Changes to a minibinder against an archaeal AsnC/Lrp domain protein

The target was the transcription regulator AsnC/Lrp ligand binding domain-containing protein from a Euryarchaeota archaeon.

Target sequence: MPRLNKAARGKRRWVGVVFDDKVMSSRQLIQSLSDNLETVKIAWASDDEKIMILGVKLQEYPMLIKNIRETVGVRSLTSSGKIRLVKSRLDSILN

Starting binder sequence: QSAYDELLRRFREVYRGDEELIREFARVFAEGRRRLGGSEDEDDAFAAFHAAFELVMDRRAANQ

Backbone model:
């Protein structure tokens, strides 16, 4: 995670993401794609780390979505201010 | 100031210089907002954002 700041202590919004089977390290990929961001964190990950829920402050959300779109091996599927809704939607979309 | 306004403003900052993309996104995002009845709900704003973003970026890729 980047160094914490005032924005990192505020409310996060949640983004459900899925990784391609060929990705060697989902956590390293997330760190790389969030290098220009300050508020991104991994809030939950599946056991195989093919599915994650990321947290991000509102001001950084569009840049995170852009960075994910531009990164081979990861897709954003759903976003919400409610983490349980993201989890429910991921379950519905992926199963 | 609504989540819709903040998300659009940040989108414009992210894609500064790409006026065609910003214009198309703003149009599609506003349509999504209208379909939701002008809801001020933050979750509706994220849903509208994500749908507009994917639609616009998919169209752009298809037209390249």
């Amino acid at each position: 995670m980047p160094r914490l700041n005032k924005a990192a202590r505020g409310k996060r919004r949640w983004v459900g993401v899925v990784f391609d089977d060929k990705v060697m390290s989902s956590r390293q990929l997330i760190q790389s794609l969030s290098d220009n961001l300050e508020t991104v964190k991994i809030a939950w990950a599946s056991d195989d780390e093919k599915i994650m829920i990321l947290g991000v402050k509102l001001q950084e959300y569009p840049m995170l979505i852009k960075n994910i779109r531009e990164t081979v091996g990861v897709r954003s599927l759903t976003s919400s201010g409610k983490i349980r809704l993201v989890k429910s939607r991921l379950d519905s979309i992926l199963n | 100031q609504s989540a819709y306004d903040e998300l659009l403003r940040r989108f414009r900052e992210v894609y500064r210089g790409d006026e065609e993309l910003i214009r198309e996104f703003a149009r599609v995002f506003a349509e999504g907002r209208r379909r939701l009845g002008g809801s001020e709900d933050e979750d509706d704003a994220f849903a509208a954002f994500h749908a507009a973003f994917e639609l616009v970026m998919d169209r752009r890729a298809a037209n390249q």

All structures and binding outcomes here were predicted by computation, and none was measured.

The first candidate carried F53M, in binder helix 3, where Phe53 lay against target Ile65 and Arg69. It was predicted to underperform the starting design, which remained the baseline. Met53 reached only Ile65, and binder Met57 lost its backbone hydrogen bond to Arg69. The broad ring probably supported the arginine better than a flexible chain could.

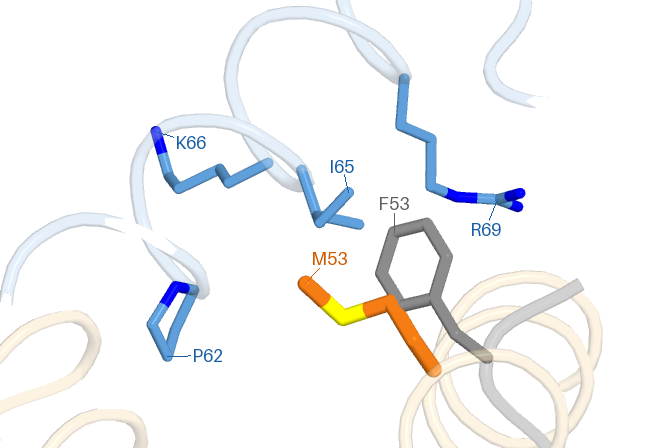
F53M, with the old side chain in gray, the new one in orange, and target Pro62, Ile65, Lys66 and Arg69 in blue. These views use one predicted model apiece and draw its polar contacts as dashes; the text follows the consensus of the predictions, so the two can differ.

A61S changed a helix 3 alanine that only grazed target Arg69. Predicted binding was preserved in the mutant, and the baseline stood. Ser61 was just as peripheral, so its hydroxyl apparently added little. Binder His50 lost a hydrogen bond to target Ser76 at no evident cost.

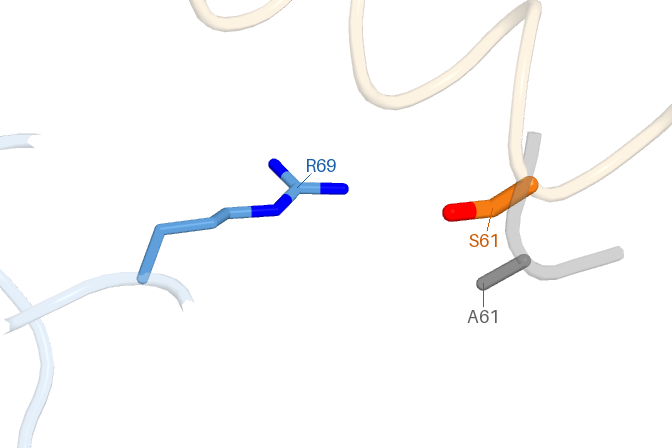
A61S beside target Arg69.

F11L replaced a helix 1 phenylalanine in marginal contact with target Pro62. With it in place, the modelled binder appeared to match the baseline, and the change was not kept. Leu11 made no lasting target contact. Elsewhere, helix 1 lost packing on target Leu58 and Tyr61, perhaps offset by new polar contacts with target Gln59 and Arg13.

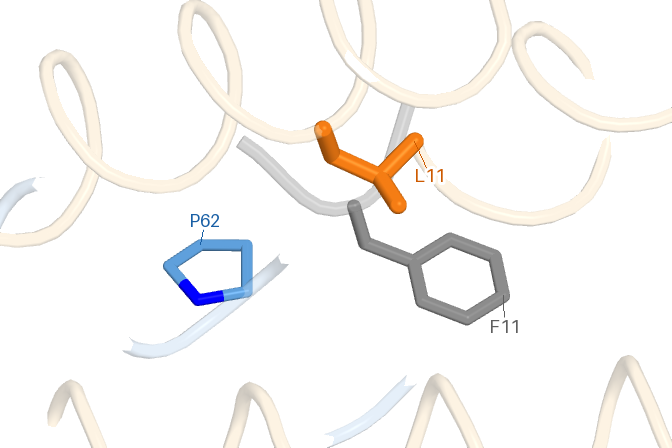
F11L beside target Pro62.

D43F put an aromatic ring in helix 3 where Asp43 had hydrogen-bonded to target Ser80. The predicted effect on binding was a large decrease. The binder could no longer be placed reliably on the target. A bulky nonpolar group probably did not suit this polar site.

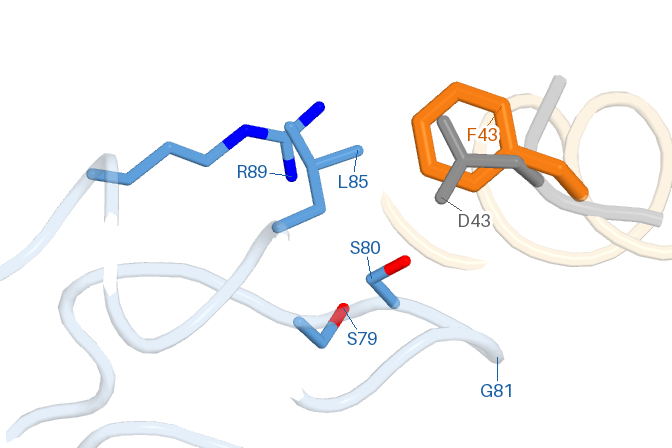
D43F with target Ser79, Ser80, Gly81, Leu85 and Arg89.

E42F changed the neighboring binder residue, Glu42, which formed salt bridges with target Lys11 and Arg13. This candidate fell far below the baseline in the prediction. No dependable bound arrangement emerged, plausibly because phenylalanine could not pair with the basic patch.

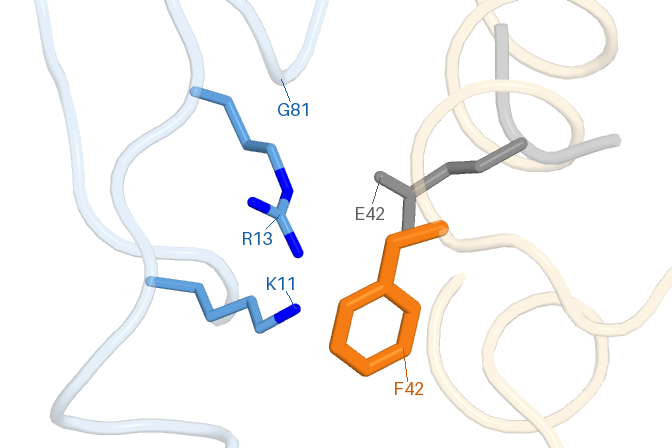
E42F with target Lys11, Arg13 and Gly81.

F46W enlarged the helix 3 ring that sat among target Arg13, Leu58, Tyr61 and Ser79. The mutant's computed binding was greatly diminished. The complex was too uncertain for contacts to be read, but tryptophan may have been too large for the space.

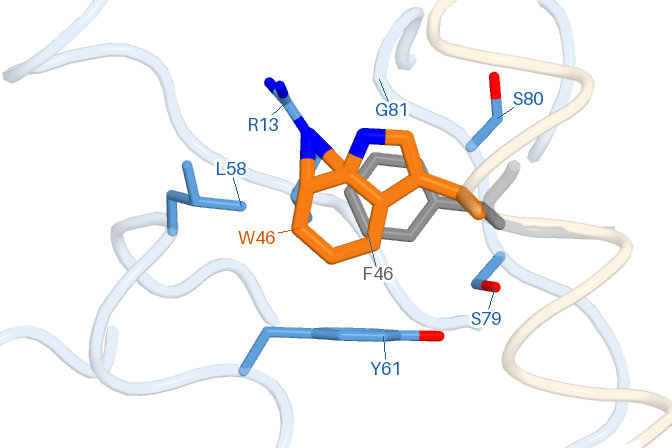
F46W among target Arg13, Leu58, Tyr61 and Ser79.

L7E introduced a charge in helix 1, where Leu7 rested on target Leu58, Tyr61 and Pro62. With Glu7 in place, the binder was predicted to fall far short of the baseline. It found no convincing position on the target, likely reflecting the cost of burying a carboxylate against a nonpolar surface.

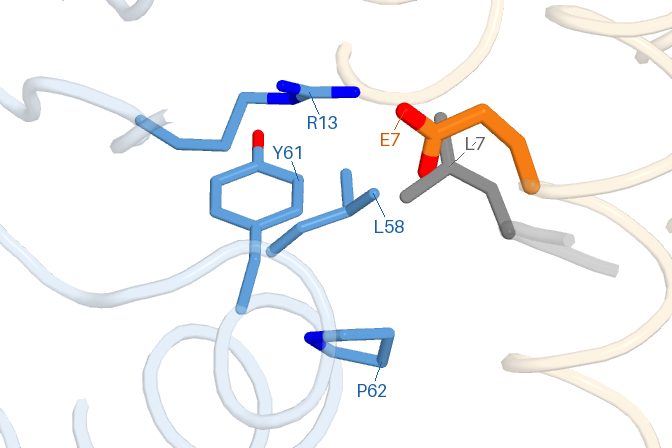
L7E with target Arg13, Leu58, Tyr61 and Pro62.

F53S placed a small polar residue where binder Phe53 met target Ile65 and Arg69. The computed result was a decrease in binding. Ser53 only brushed Ile65. Like methionine, it missed Arg69, which again suggested that the ring was useful for spanning both residues.

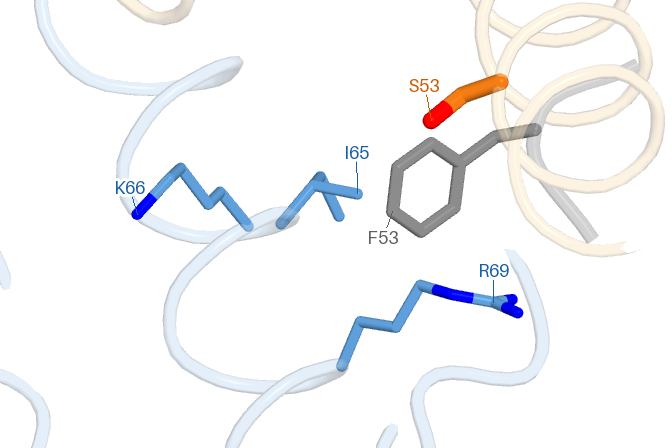
F53S with target Ile65, Lys66 and Arg69.

R10S shortened a helix 1 arginine that lay along target Gln59 and Pro62. The candidate was predicted to outperform the starting design and became the new baseline. Ser10 kept that packing and added a hydrogen bond to the Gln59 backbone. Binder Phe53 also reached target Lys66, although binder His50 left target Leu77 and binder Met57 lost its hydrogen bond to target Arg69. A short hydroxyl side chain probably suited this close approach better than a long, charged one.

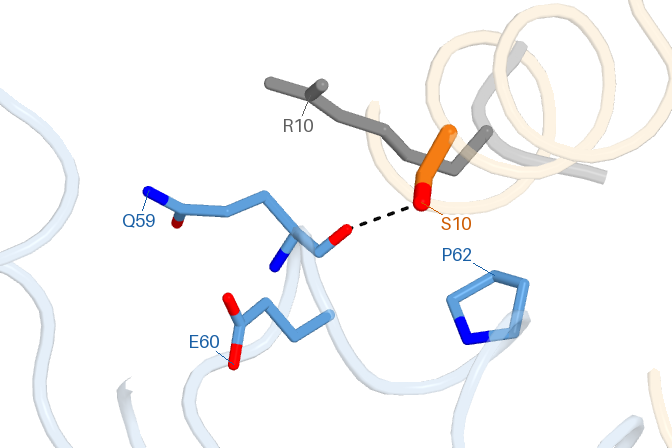
R10S with target Gln59, Glu60 and Pro62.

F49L, made on the R10S baseline, replaced the helix 3 ring that contacted target Tyr61, Pro62 and Ile65. Predicted binding was sharply diminished in this mutant. Leu49 missed Pro62, and the losses spread to binder Leu7 on target Tyr61, binder Phe46 on target Ser79, and a salt bridge from binder Asp43 to target Arg89. Leucine seemed too small to cover the patch.

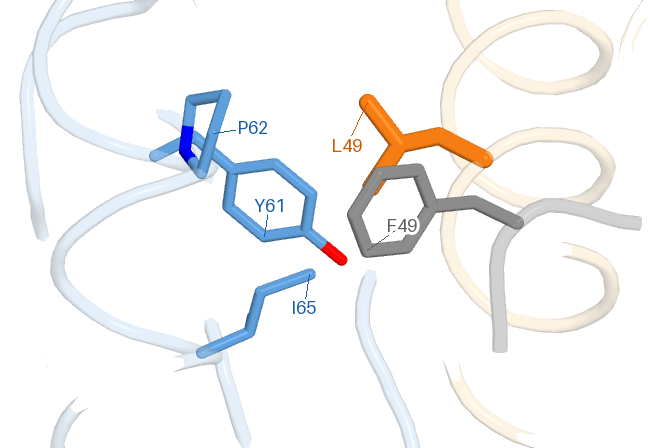
F49L with target Tyr61, Pro62 and Ile65.

F49M offered the same target patch a flexible side chain in place of binder Phe49. With this change, the modelled binder appeared far weaker than the baseline. Met49 held Tyr61 and Pro62 but missed Ile65, and binder Asp43 and Phe46 again lost contacts. Each replacement left part of the patch uncovered, suggesting that it needed the full width of the ring.

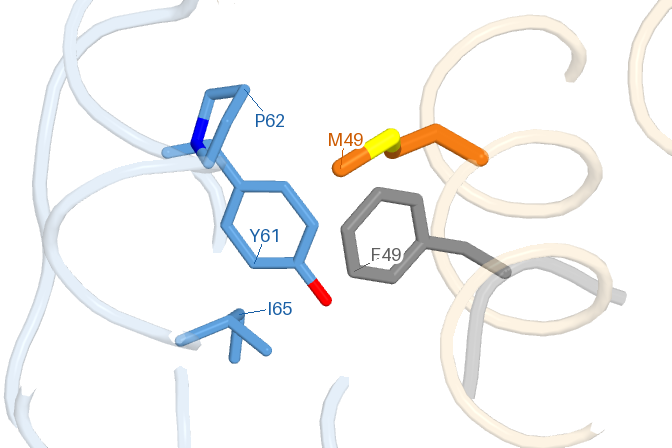
F49M with target Tyr61, Pro62 and Ile65.

V14T added a hydroxyl in helix 1, where Val14 touched target Pro62, Met63 and Lys66. There was essentially no change in predicted binding, so valine stayed. The similarly shaped Thr14 kept those contacts and hydrogen-bonded to the Met63 backbone. That bond may only have repaid the cost of removing water from the hydroxyl.

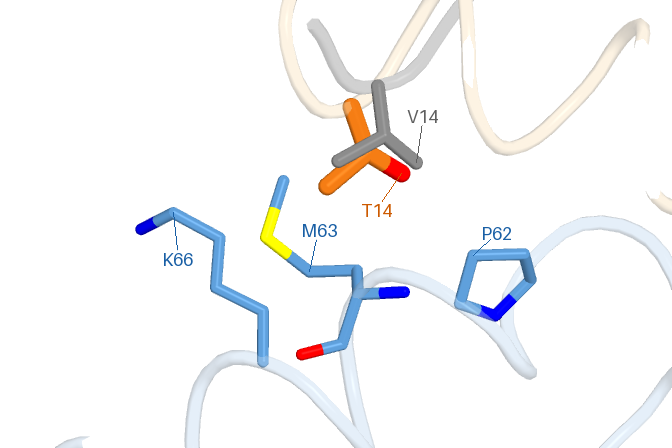
V14T with target Pro62, Met63 and Lys66.

E42R reversed the charge of binder Glu42, which in this baseline lay against target Arg13 and formed a salt bridge with it. The candidate underperformed the baseline in the prediction. Arg42 scarcely reached target Arg13 and Leu58, the binder shifted, and helix 1 lost packing on target Leu58 and Tyr61. Binder Asp43 paired with Arg13 instead, apparently without making up the loss. Together with E42F, this pointed to a preference for an acid at position 42.

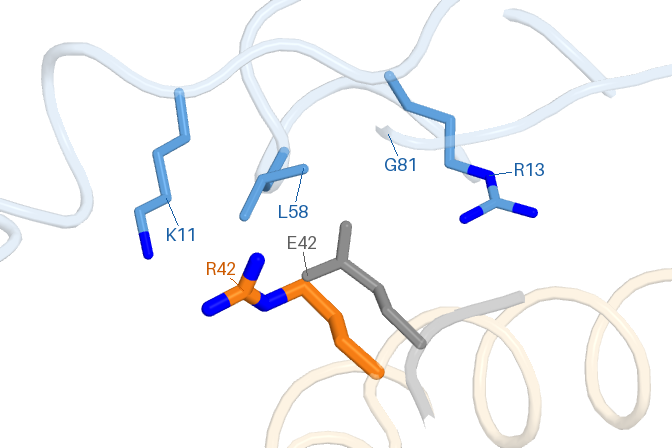
E42R with target Lys11, Arg13, Leu58 and Gly81.

A3V enlarged an alanine near the start of helix 1 that just skimmed target Leu58. The mutant's predicted binding was enhanced, and it became the baseline, with R10S retained. Val3 settled against target Leu4 and Leu58, and binder Glu6 also reached Leu4, while binder Glu42 lost its packing on target Arg13. The added methyl groups probably filled nonpolar space that alanine had left open.

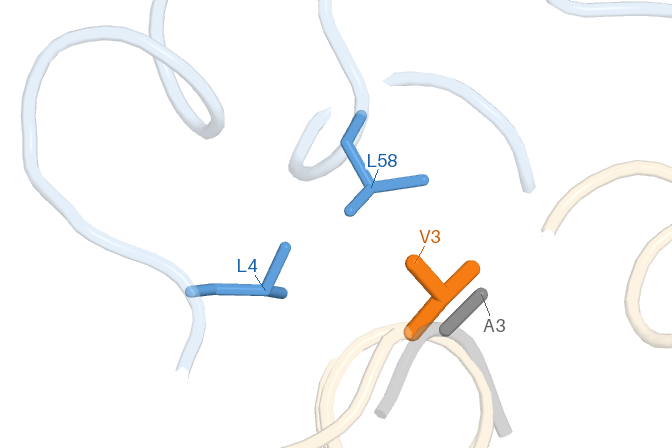
A3V with target Leu4 and Leu58.

F46L trimmed binder Phe46, which by then contacted target Arg13, Leu58, Tyr61, Ser79 and Ser80. With leucine in place, the binder was predicted to match the baseline, and Phe46 was retained. Leu46 kept all of those contacts except Leu58, and binder Glu42 regained its salt bridge to target Lys11. Set beside F46W, this suggested that the site tolerated a smaller nonpolar residue much better than a larger one.

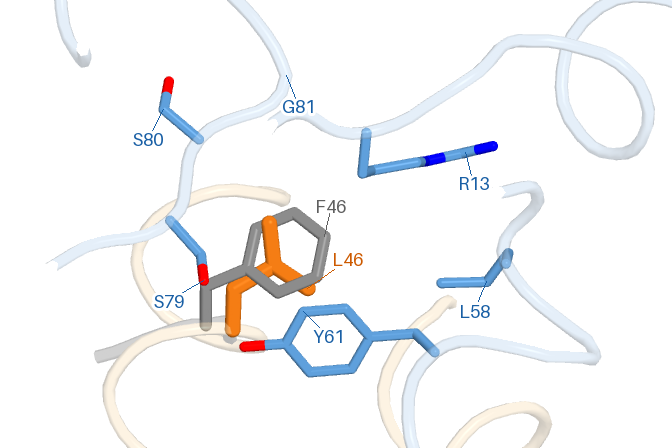
F46L among target Arg13, Leu58, Tyr61, Ser79 and Ser80.

E6R reversed the charge of a helix 1 glutamate that leaned on target Leu4 and Leu58. Computed binding showed no real change, and the baseline stood. Arg6 kept the Leu58 contact but sat near the like charge of target Arg13. Target Leu4 also lost its packing with binder Val3 and its backbone hydrogen bond with binder Gln1. The contacts did not explain why this cost so little.

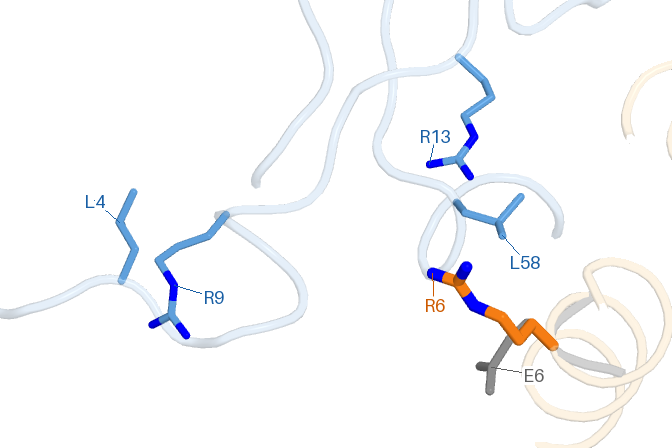
E6R with target Leu4, Arg9, Arg13 and Leu58.

E6P put proline in place of the same binder glutamate, next to target Leu4 and Leu58. This candidate was predicted to underperform the baseline and was dropped. Pro6 touched only Leu58, and the backbone bond from binder Gln1 to Leu4 disappeared. Arginine had lost these contacts too without penalty, so the likelier cause was proline disturbing helix 1, since it lacks the amide hydrogen used in helical bonding.

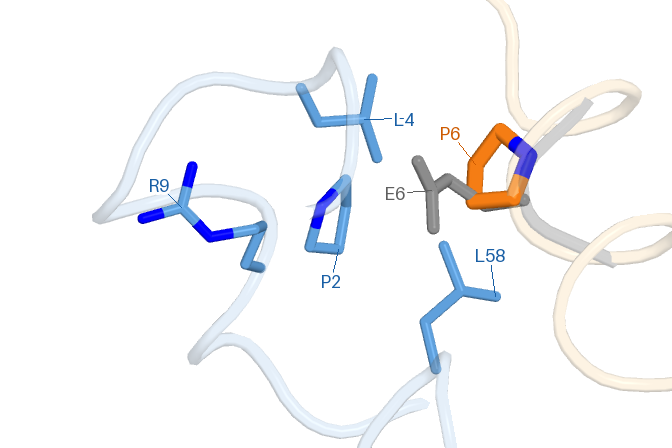
E6P with target Pro2, Leu4, Arg9 and Leu58.

The best design overall carried R10S and A3V. It was predicted to bind far better than the starting design, and its interface was modelled with confidence.

Final binder sequence: QSVYDELLRSFREVYRGDEELIREFARVFAEGRRRLGGSEDEDDAFAAFHAAFELVMDRRAANQ

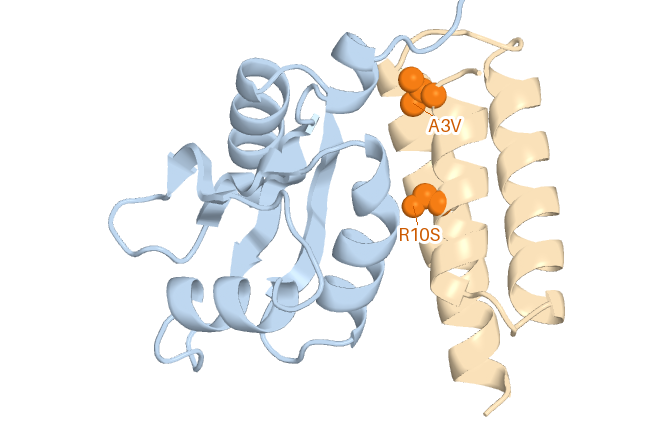
The final complex, with the target in pale blue, the binder in pale orange, and the changed side chains, Val3 and Ser10, as orange spheres.

The predictions favored a binder that covered target Leu58, Tyr61, Pro62 and Ile65 with nonpolar side chains from helices 1 and 3. On the binder, that meant leucine at 7, phenylalanine at 53 and especially at 49, and phenylalanine or leucine at 46. Valine at 3 extended the packing to target Leu4, serine at 10 reached the backbone of target Gln59, and valine or threonine served at 14.

Around this core, the predictions favored acidic binder residues, with Glu42 facing target Arg13 and Asp43 facing target Ser80. Binder Glu54 and Asp58 paired with target Arg69, though neither was varied. The binder changes to avoid were a buried acid at 7, phenylalanine at 42 or 43, a positive charge at 42, tryptophan at 46, loss of the ring at 49 or 53, and proline at 6.